User: The target is a cysteine proteinase inhibitor from a flowering plant.

Its sequence: MALVGGIKEKEGSANSLEIETLAQFAIDEHNKKENALLEFHRVVNTKEQVVAGTIYYITLEATDGDKKKIYEAKIWVKPWANFKEVQEFKYVGDADAPAEGSSS

The starting design, a 68-residue minibinder: SRLRRLAERRVERLRRLSPGNRKYGFIWRMAARALEAPEASEADYREIAEGMRRMTRSYLRERAAANQ

Backbone model:
Amino acid sequence: MALVGGIKEKEGSANSLEIETLAQFAIDEHNKKENALLEFHRVVNTKEQVVAGTIYYITLEATDGDKKKIYEAKIWVKPWANFKEVQEFKYVGDADAPAEGSSS
Amino acid sequence: SRLRRLAERRVERLRRLSPGNRKYGFIWRMAARALEAPEASEADYREIAEGMRRMTRSYLRERAAANQ
């Protein structure tokens, strides 16, 4: 299958453990950099861009205090070189109203 | 190109040596995809070829240790 546009959405793949490891890595780097206490919850989705390596755009849900929040991490990975780098970690929005109050 | 073909051979070698291995499967699959990128350069091919050689050496070392 040929790649179109250089970015591909991917979900529920054979590499799910590896993606969760990258998400945790991004949270750890963010927590250190910003003195934050985010706790990883789950990967929401992943987009990939194949370059010299792969750039992952991981949408993830993490708990910040009592609130679930959505972030996007941009991570450049070259596993043949043991290289990974969080290029961007940004707050996207709240997942829901406080979890106890959600009716959805 | 000659470097791309070398990198491809080294990706294939790790693939054959490591059937079903999650760690090394992630490595060789990502390398294979990188070699197909339309903007991959000769420097990228060299980096991948050299990296795959190191990863194969790492895998064989781990496998040998597991057999001890």
């Amino acid at each position: 299958m040929a790649l179109v546009g250089g970015i591909k959405e991917k979900e529920g793949s054979a590499n799910s453990l590896e993606i969760e490891t990258l998400a945790q890595f991004a949270i750890d780097e963010h927590n250190k950099k910003e003195n934050a206490l985010l706790e990883f919850h789950r990967v929401v989705n992943t987009k990939e861009q194949v370059v010299a390596g792969t750039i992952y755009y991981i949408t993830l849900e993490a708990t910040d205090g009592d609130k679930k929040k959505i972030y996007e991490a941009k991570i450049w990975v070259k596993p043949w070189a043991n290289f990974k780098e969080v290029q961007e970690f940004k707050y996207v929005g709240d997942a829901d109203a406080p979890a106890e109050g959600s009716s959805s | 190109s000659r470097l791309r073909r070398l990198a491809e051979r080294r990706v294939e070698r790790l693939r054959r040596l490591s059937p079903g291995n999650r760690k090394y499967g992630f490595i060789w699959r990502m390398a294979a995809r990188a070699l197909e990128a339309p903007e991959a350069s000769e420097a990228d091919y060299r980096e991948i070829a050299e990296g795959m050689r190191r990863m194969t050496r790492s895998y064989l070392r781990e496998r040998a240790a597991a057999n001890q």

Where is the site?

Advisor: It centres on two target loops, one carrying Val51, Ala52 and Gly53, the other Pro79 and Trp80. The binder's second and third helices cover this largely nonpolar patch, bordered by the target's charged Glu18, Glu48 and Lys78. Every structure and binding verdict here comes from computation, not measurement.

User: Take residues as the binder's unless we assign them to the target. What do M30T and A37T do? Met30 rests on target Thr54, Tyr56, Val77 and Pro79, while Ala37 grazes target Val50 and Val51.

Advisor: Predicted binding is essentially unchanged, so the starting design remains the current lead. Thr30 meets target Pro79 and Trp80, and Thr37 meets target Val51. Lost and gained packing may balance out.

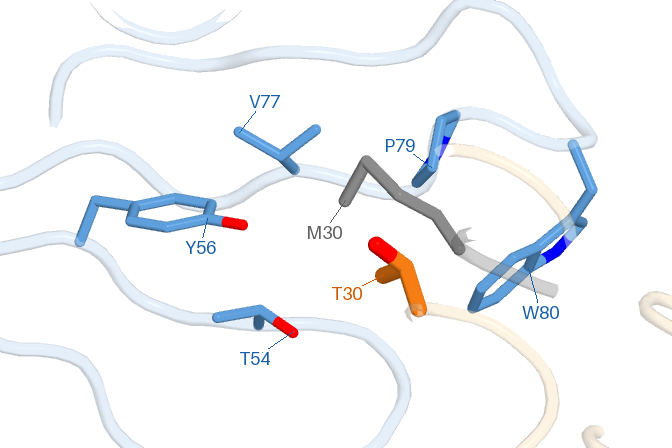
M30T beside target Tyr56, Pro79 and Trp80, with the old side chain gray, the new one orange and target residues blue. Here and below, any dashes link polar atoms that lie close in one sampled model; the description keeps to bonds found in a majority of the models.

User: What about P19R and A34S? Pro19 sits in a loop without steady target contact, and Ala34, in helix 2, touches target Trp80.

Advisor: Predicted binding is improved, and this variant becomes the current lead. Ser34 hydrogen-bonds to the backbone of target Val51 and Gly53 while touching target Ala52 and Trp80. Arg19 finds no steady partner, so the small hydroxyl is the likelier explanation, though neither mutation is tested alone.

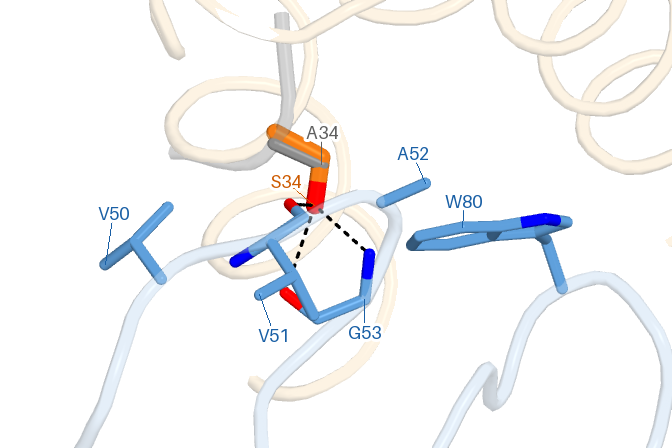
A34S beside target Val51, Gly53 and Trp80.

User: And K23I with E47I? Lys23 brushes target Glu18. Glu47, in helix 3, forms a salt bridge with target Lys78 and a hydrogen bond with target Trp80.

Advisor: Predicted binding is greatly reduced, and the binder cannot be placed reliably. Isoleucine can make neither of Glu47's polar bonds, which may explain part of the loss.

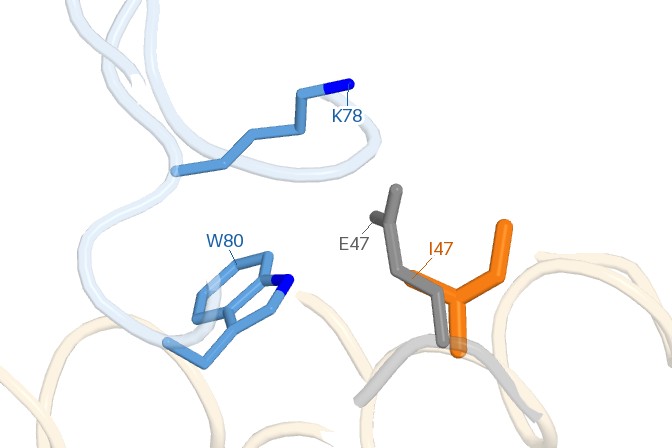
E47I with target Lys78 and Trp80.

User: How about M30H and M52W? Met30 spans both target loops, and Met52 lightly touches target Trp80.

Advisor: The pair leaves predicted binding sharply reduced, with no dependable pose. A rigid, polar histidine may fit poorly where methionine can flex, and tryptophan may crowd the interface.

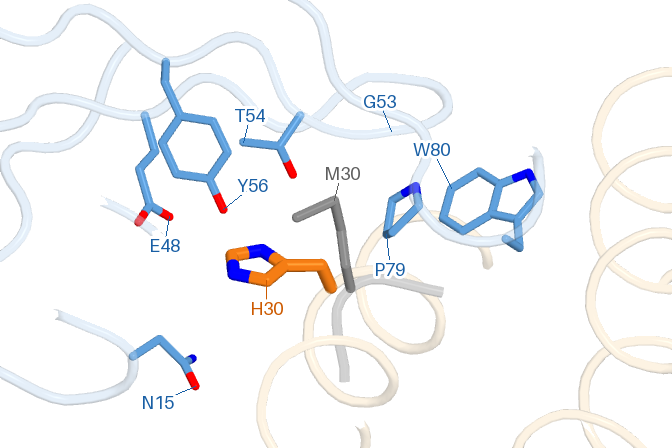
M30H laid onto the earlier design's pose, near target Thr54, Tyr56 and Pro79.

User: What happens with S34T and D44R? Ser34 bonds to the backbone of target Val51 and Gly53, and Asp44, in helix 3, lies against target Ala52.

Advisor: Predicted binding is greatly reduced. Thr34 keeps only the bond to target Gly53, Arg44 still meets target Ala52, and Arg33 and Glu47 lose their hydrogen bonds to target Thr54 and Trp80. The extra methyl or the long arginine may disturb a close fit.

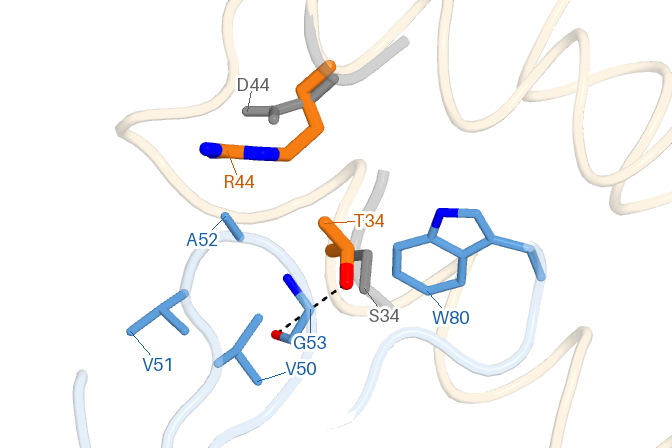
S34T and D44R around target Val51, Ala52 and Gly53.

User: And M30T with S34A, changing the methionine across both target loops and the serine bonded to the target's backbone?

Advisor: Here predicted binding is reduced. Thr30 touches only target Pro79 and Trp80, and Ala34 only target Trp80. Arg22 also loses its salt bridge to target Glu18. Removing the serine hydroxyl along with some packing probably loosens the interface.

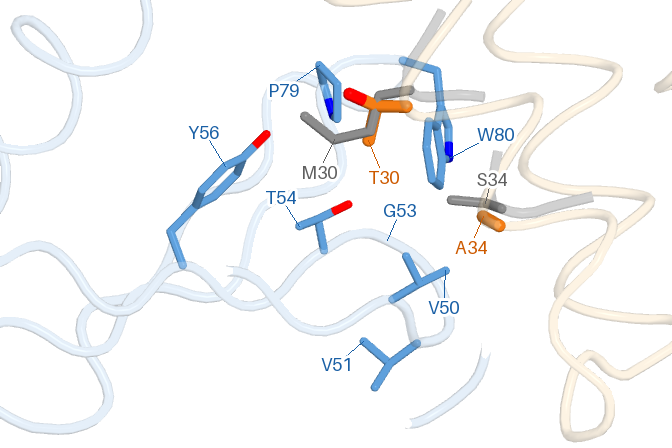
M30T and S34A near target Gly53, Pro79 and Trp80.

User: What if M30T comes with D44L? Met30 has those same broad contacts, and Asp44 touches target Ala52.

Advisor: Predicted binding is improved, making this the current lead. Thr30 sits against target Gly53 and Pro79, and Leu44 against target Ala52. Ser34 gives up some packing but keeps its hydrogen bonds. Leucine plausibly suits a nonpolar neighbour better than aspartate does, although its contribution is not isolated.

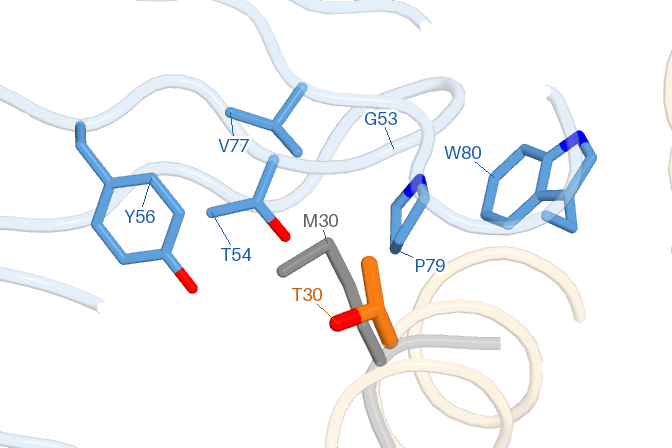
M30T among target Gly53, Tyr56 and Pro79.

User: What of R2E, R22A and S34A? Arg2, in helix 1, has no steady target contact. Arg22, in helix 2, touches target Leu17 and pairs with target Glu18, while Ser34 bonds to the target's backbone.

Advisor: Together they leave predicted binding greatly reduced. Glu2 finds no partner, Ala22 hardly reaches target Glu18, and Ala34 rests on target Trp80. Losing two polar anchors at once is the likely cause.

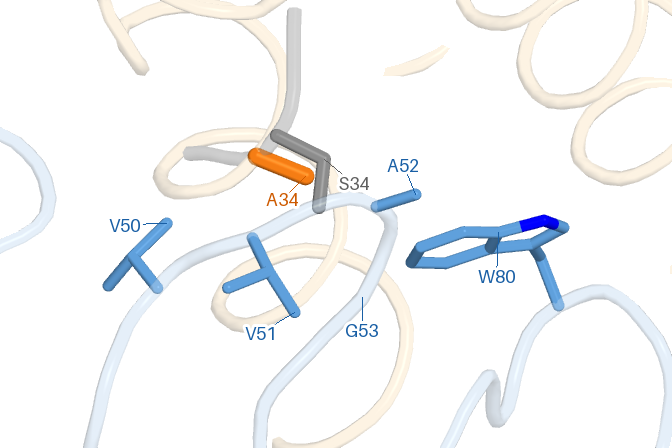
S34A beside target Val51, Gly53 and Trp80.

User: How do R22E and M55T fare? Arg22 pairs with target Glu18, and Met55, in helix 3, leans on target Trp80.

Advisor: Predicted binding is reduced. Glu22 puts a negative charge near target Glu18, and Thr55 scarcely reaches target Trp80. Repulsion and thinner packing could both contribute.

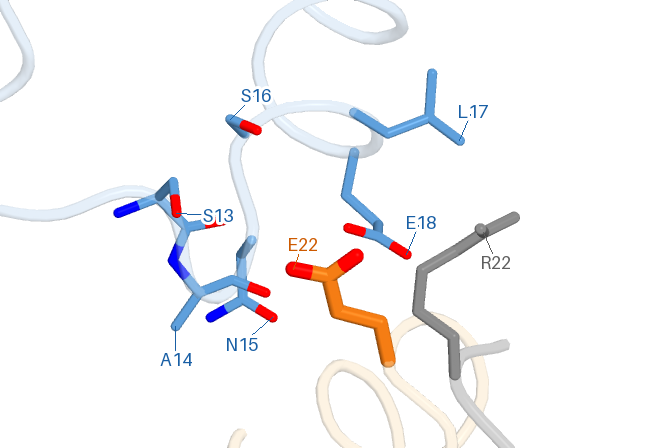
R22E near target Leu17 and Glu18.

User: And F26G with E39D? Phe26, in helix 2, covers target Asn15, Glu18, Tyr56 and Pro79. Loop residue Glu39 skims target Val4.

Advisor: This variant's predicted binding is reduced. Gly26 keeps only a faint contact with target Pro79, and Asp39 has no steady one. Removing the ring probably leaves a gap, and glycine may also destabilize the helix.

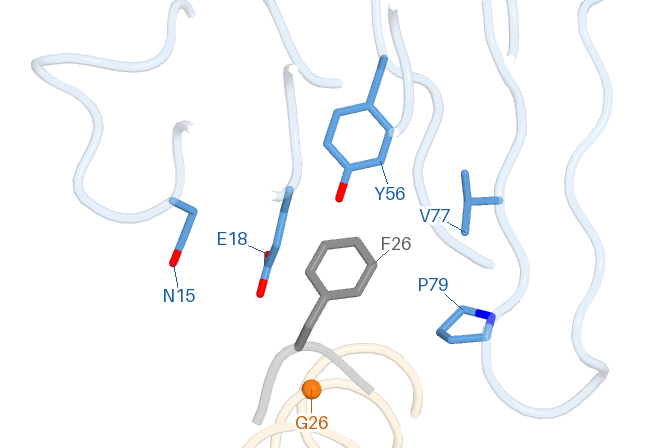
F26G with target Glu18, Tyr56 and Pro79.

User: What about R22H and E47Q? Arg22 and Glu47 form salt bridges with target Glu18 and Lys78, respectively.

Advisor: Predicted binding is reduced. His22 only brushes target Glu18, while Gln47 keeps the hydrogen bond to target Trp80 but loses target Lys78. This suggests that charge matters beyond polarity at one or both positions.

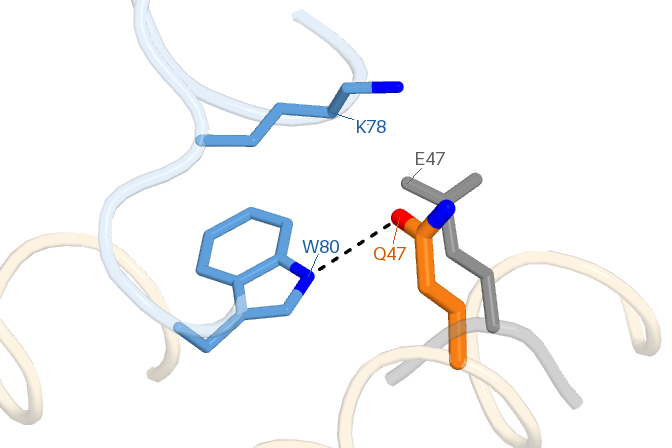
E47Q beside target Lys78 and Trp80.

User: What comes of R33V, E47W and R54W? Arg33 pairs with target Glu48 and touches target Val50, Glu47 engages target Lys78 and Trp80, and Arg54 grazes target Trp80 and Ala81.

Advisor: Predicted binding is severely reduced, and no trustworthy arrangement emerges. The new side chains cannot form either salt bridge, and two tryptophans may be hard to accommodate.

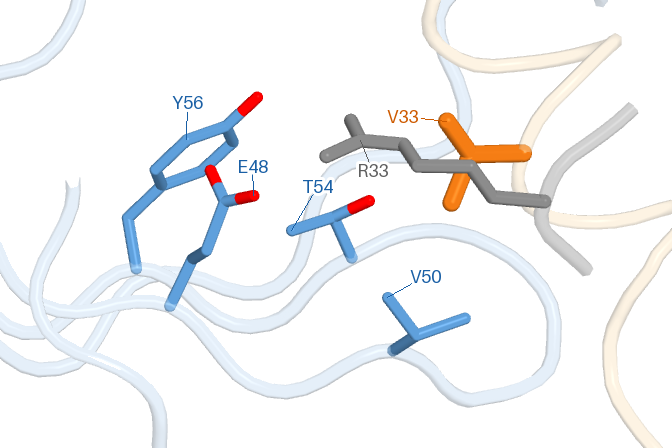
R33V near target Glu48, Val50 and Thr54.

User: And R22Y with I27L? Arg22 contacts target Leu17 and Glu18, and Ile27, in helix 2, lies on target Pro79 and Trp80.

Advisor: The result is reduced predicted binding. Tyr22 meets target Ala14 instead, and Leu27 retains only target Pro79. Glu47 and Met52 gain packing against target Trp80, apparently too little to offset the lost salt bridge and isoleucine contact.

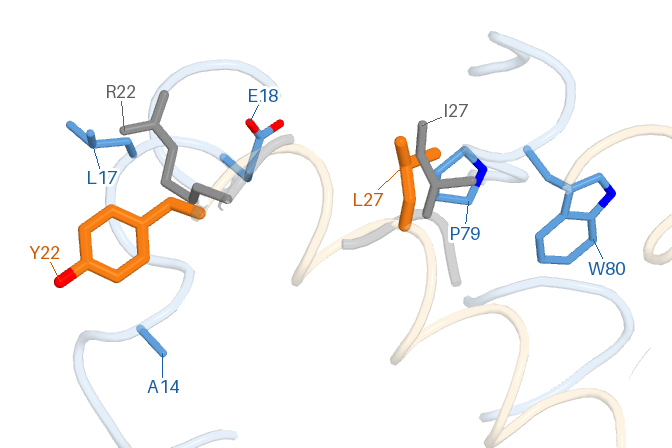
R22Y and I27L with target Ala14, Glu18, Pro79 and Trp80.

User: How about A37T, S41D and A43P? Ala37 and Ser41 lie in a loop and Ala43 early in helix 3, all without steady target contact.

Advisor: Predicted binding is improved, and all three mutations join the current lead. Thr37 now rests on target Val50, while Asp41 and Pro43 make no lasting contact. The added packing may help, as may aspartate and proline stabilizing the start of the helix, but these effects cannot be separated.

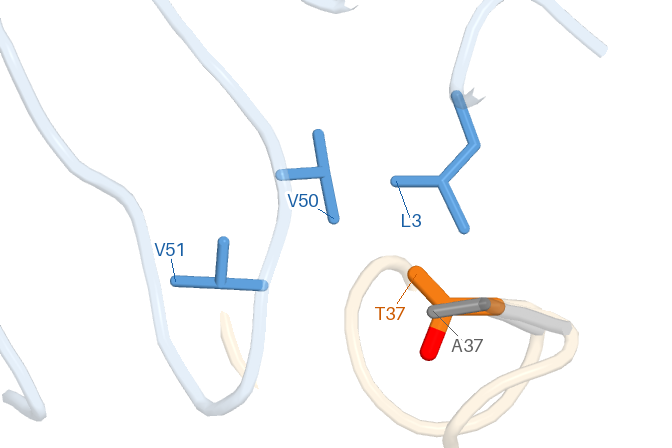
A37T near target Leu3, Val50 and Val51.

User: What do F26L and I48K do? Phe26 lies against target Glu18, Tyr56 and Pro79, and Ile48, in helix 3, against target Trp80.

Advisor: They leave predicted binding greatly reduced, with the binder's placement uncertain. Lysine may bury a charge beside target Trp80, and leucine may cover less surface than the aromatic ring.

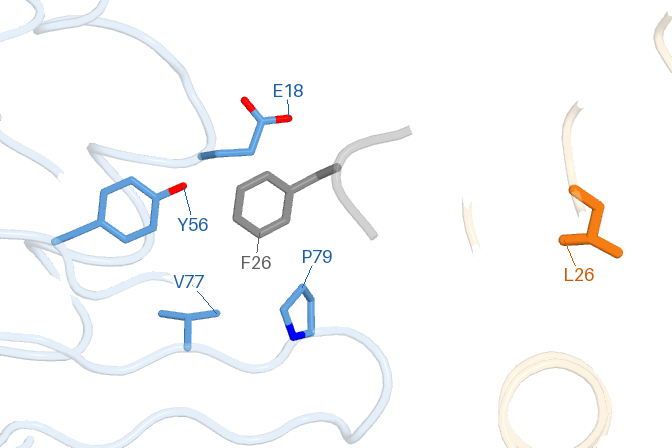
F26L laid onto the earlier design's pose, beside target Glu18, Tyr56 and Pro79.

User: And S34A with R54F? Ser34 bonds to target Val51 and Gly53, while Arg54, in helix 3, skims target Trp80 and Ala81.

Advisor: Predicted binding is sharply reduced. Ala34 makes only glancing contacts, and Phe54 just reaches target Asn82. The ring seems to offer nothing that replaces the lost hydrogen bonds.

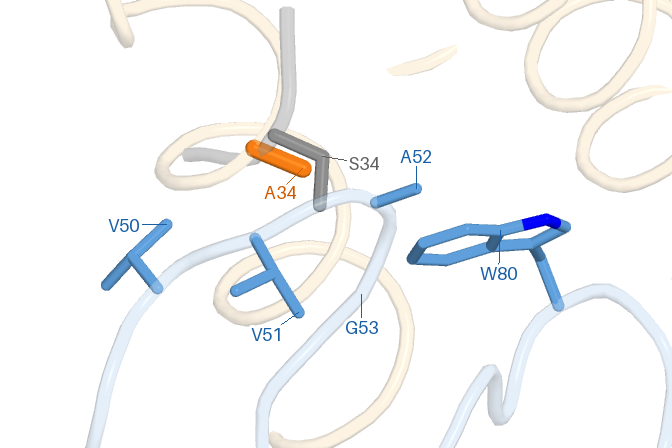
S34A among target Val50, Val51, Gly53 and Trp80.

User: What about T30Q and G51A? Thr30 touches target Gly53 and Pro79, and the binder's Gly51, in helix 3, grazes target Trp80.

Advisor: Predicted binding is greatly reduced. Gln30 hydrogen-bonds to target Thr54 and Tyr56, and Ala51 presses on target Trp80, so the new contacts alone do not explain it. Glu47 and Met55 lose packing against target Lys78 and Trp80, hinting that added bulk displaces helix 3.

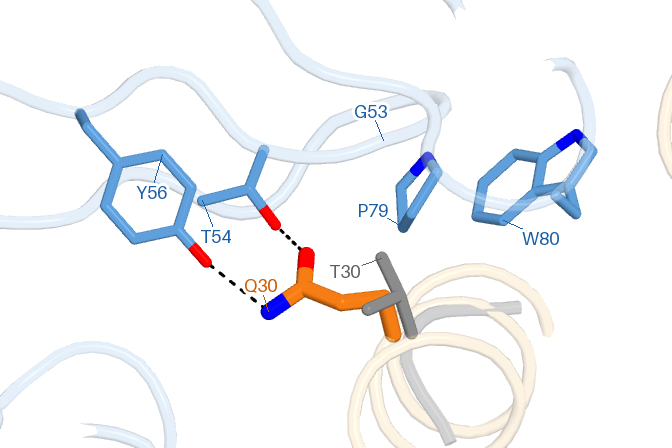
T30Q beside target Thr54, Tyr56 and Pro79.

User: And S34A with L44D? Ser34 bonds to the target's backbone on either side of Ala52, the target residue that Leu44 touches.

Advisor: Predicted binding is strongly reduced. Ala34 lies on target Trp80 without those bonds, Asp44 still meets target Ala52, and Thr30 loses target Gly53. Both mutations plausibly weaken the hold on this loop.

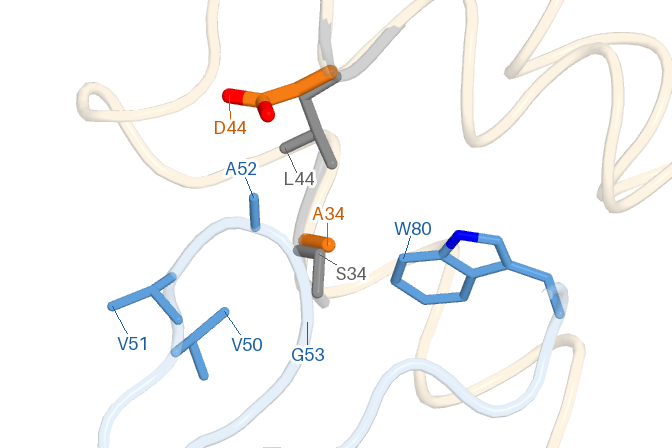
S34A and L44D near target Val51, Ala52 and Gly53, with the old binder laid onto the new pose.

User: Which design is best overall?

Advisor: The current lead, carrying P19R, M30T, A34S, A37T, S41D, A43P and D44L. Its predicted binding is greatly improved over the start, and its interface is modelled with confidence.

Its sequence: SRLRRLAERRVERLRRLSRGNRKYGFIWRTAARSLETPEADEPLYREIAEGMRRMTRSYLRERAAANQ

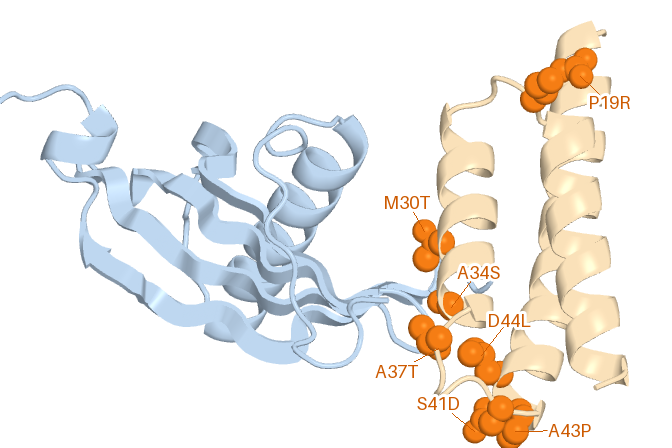
The final complex, with the target pale blue, the binder pale orange and side chains that differ from the start as orange spheres.

User: What does this target want from a binder?

Advisor: Since the mutations come in groups, individual roles are inferences. The predictions favor nonpolar cover for target Pro79 and Trp80, supplied by aromatic Phe26 together with Ile27, Ala31, Ile48 and Met55. At the other target loop, they favor serine at 34 for its two backbone hydrogen bonds, with Leu44 on target Ala52 and Thr37 on target Val50. Position 30 accepts threonine or methionine. Around this core they favor complementary charges: Arg22 for target Glu18, Arg33 for target Glu48, and Glu47 for target Lys78.

The predictions argue against removing those charges, replacing Ser34 even with alanine or threonine, or giving up the ring at 26. They also suggest avoiding histidine or glutamine at 30, a charge at 48, and extra bulk on helix 3 beside target Trp80.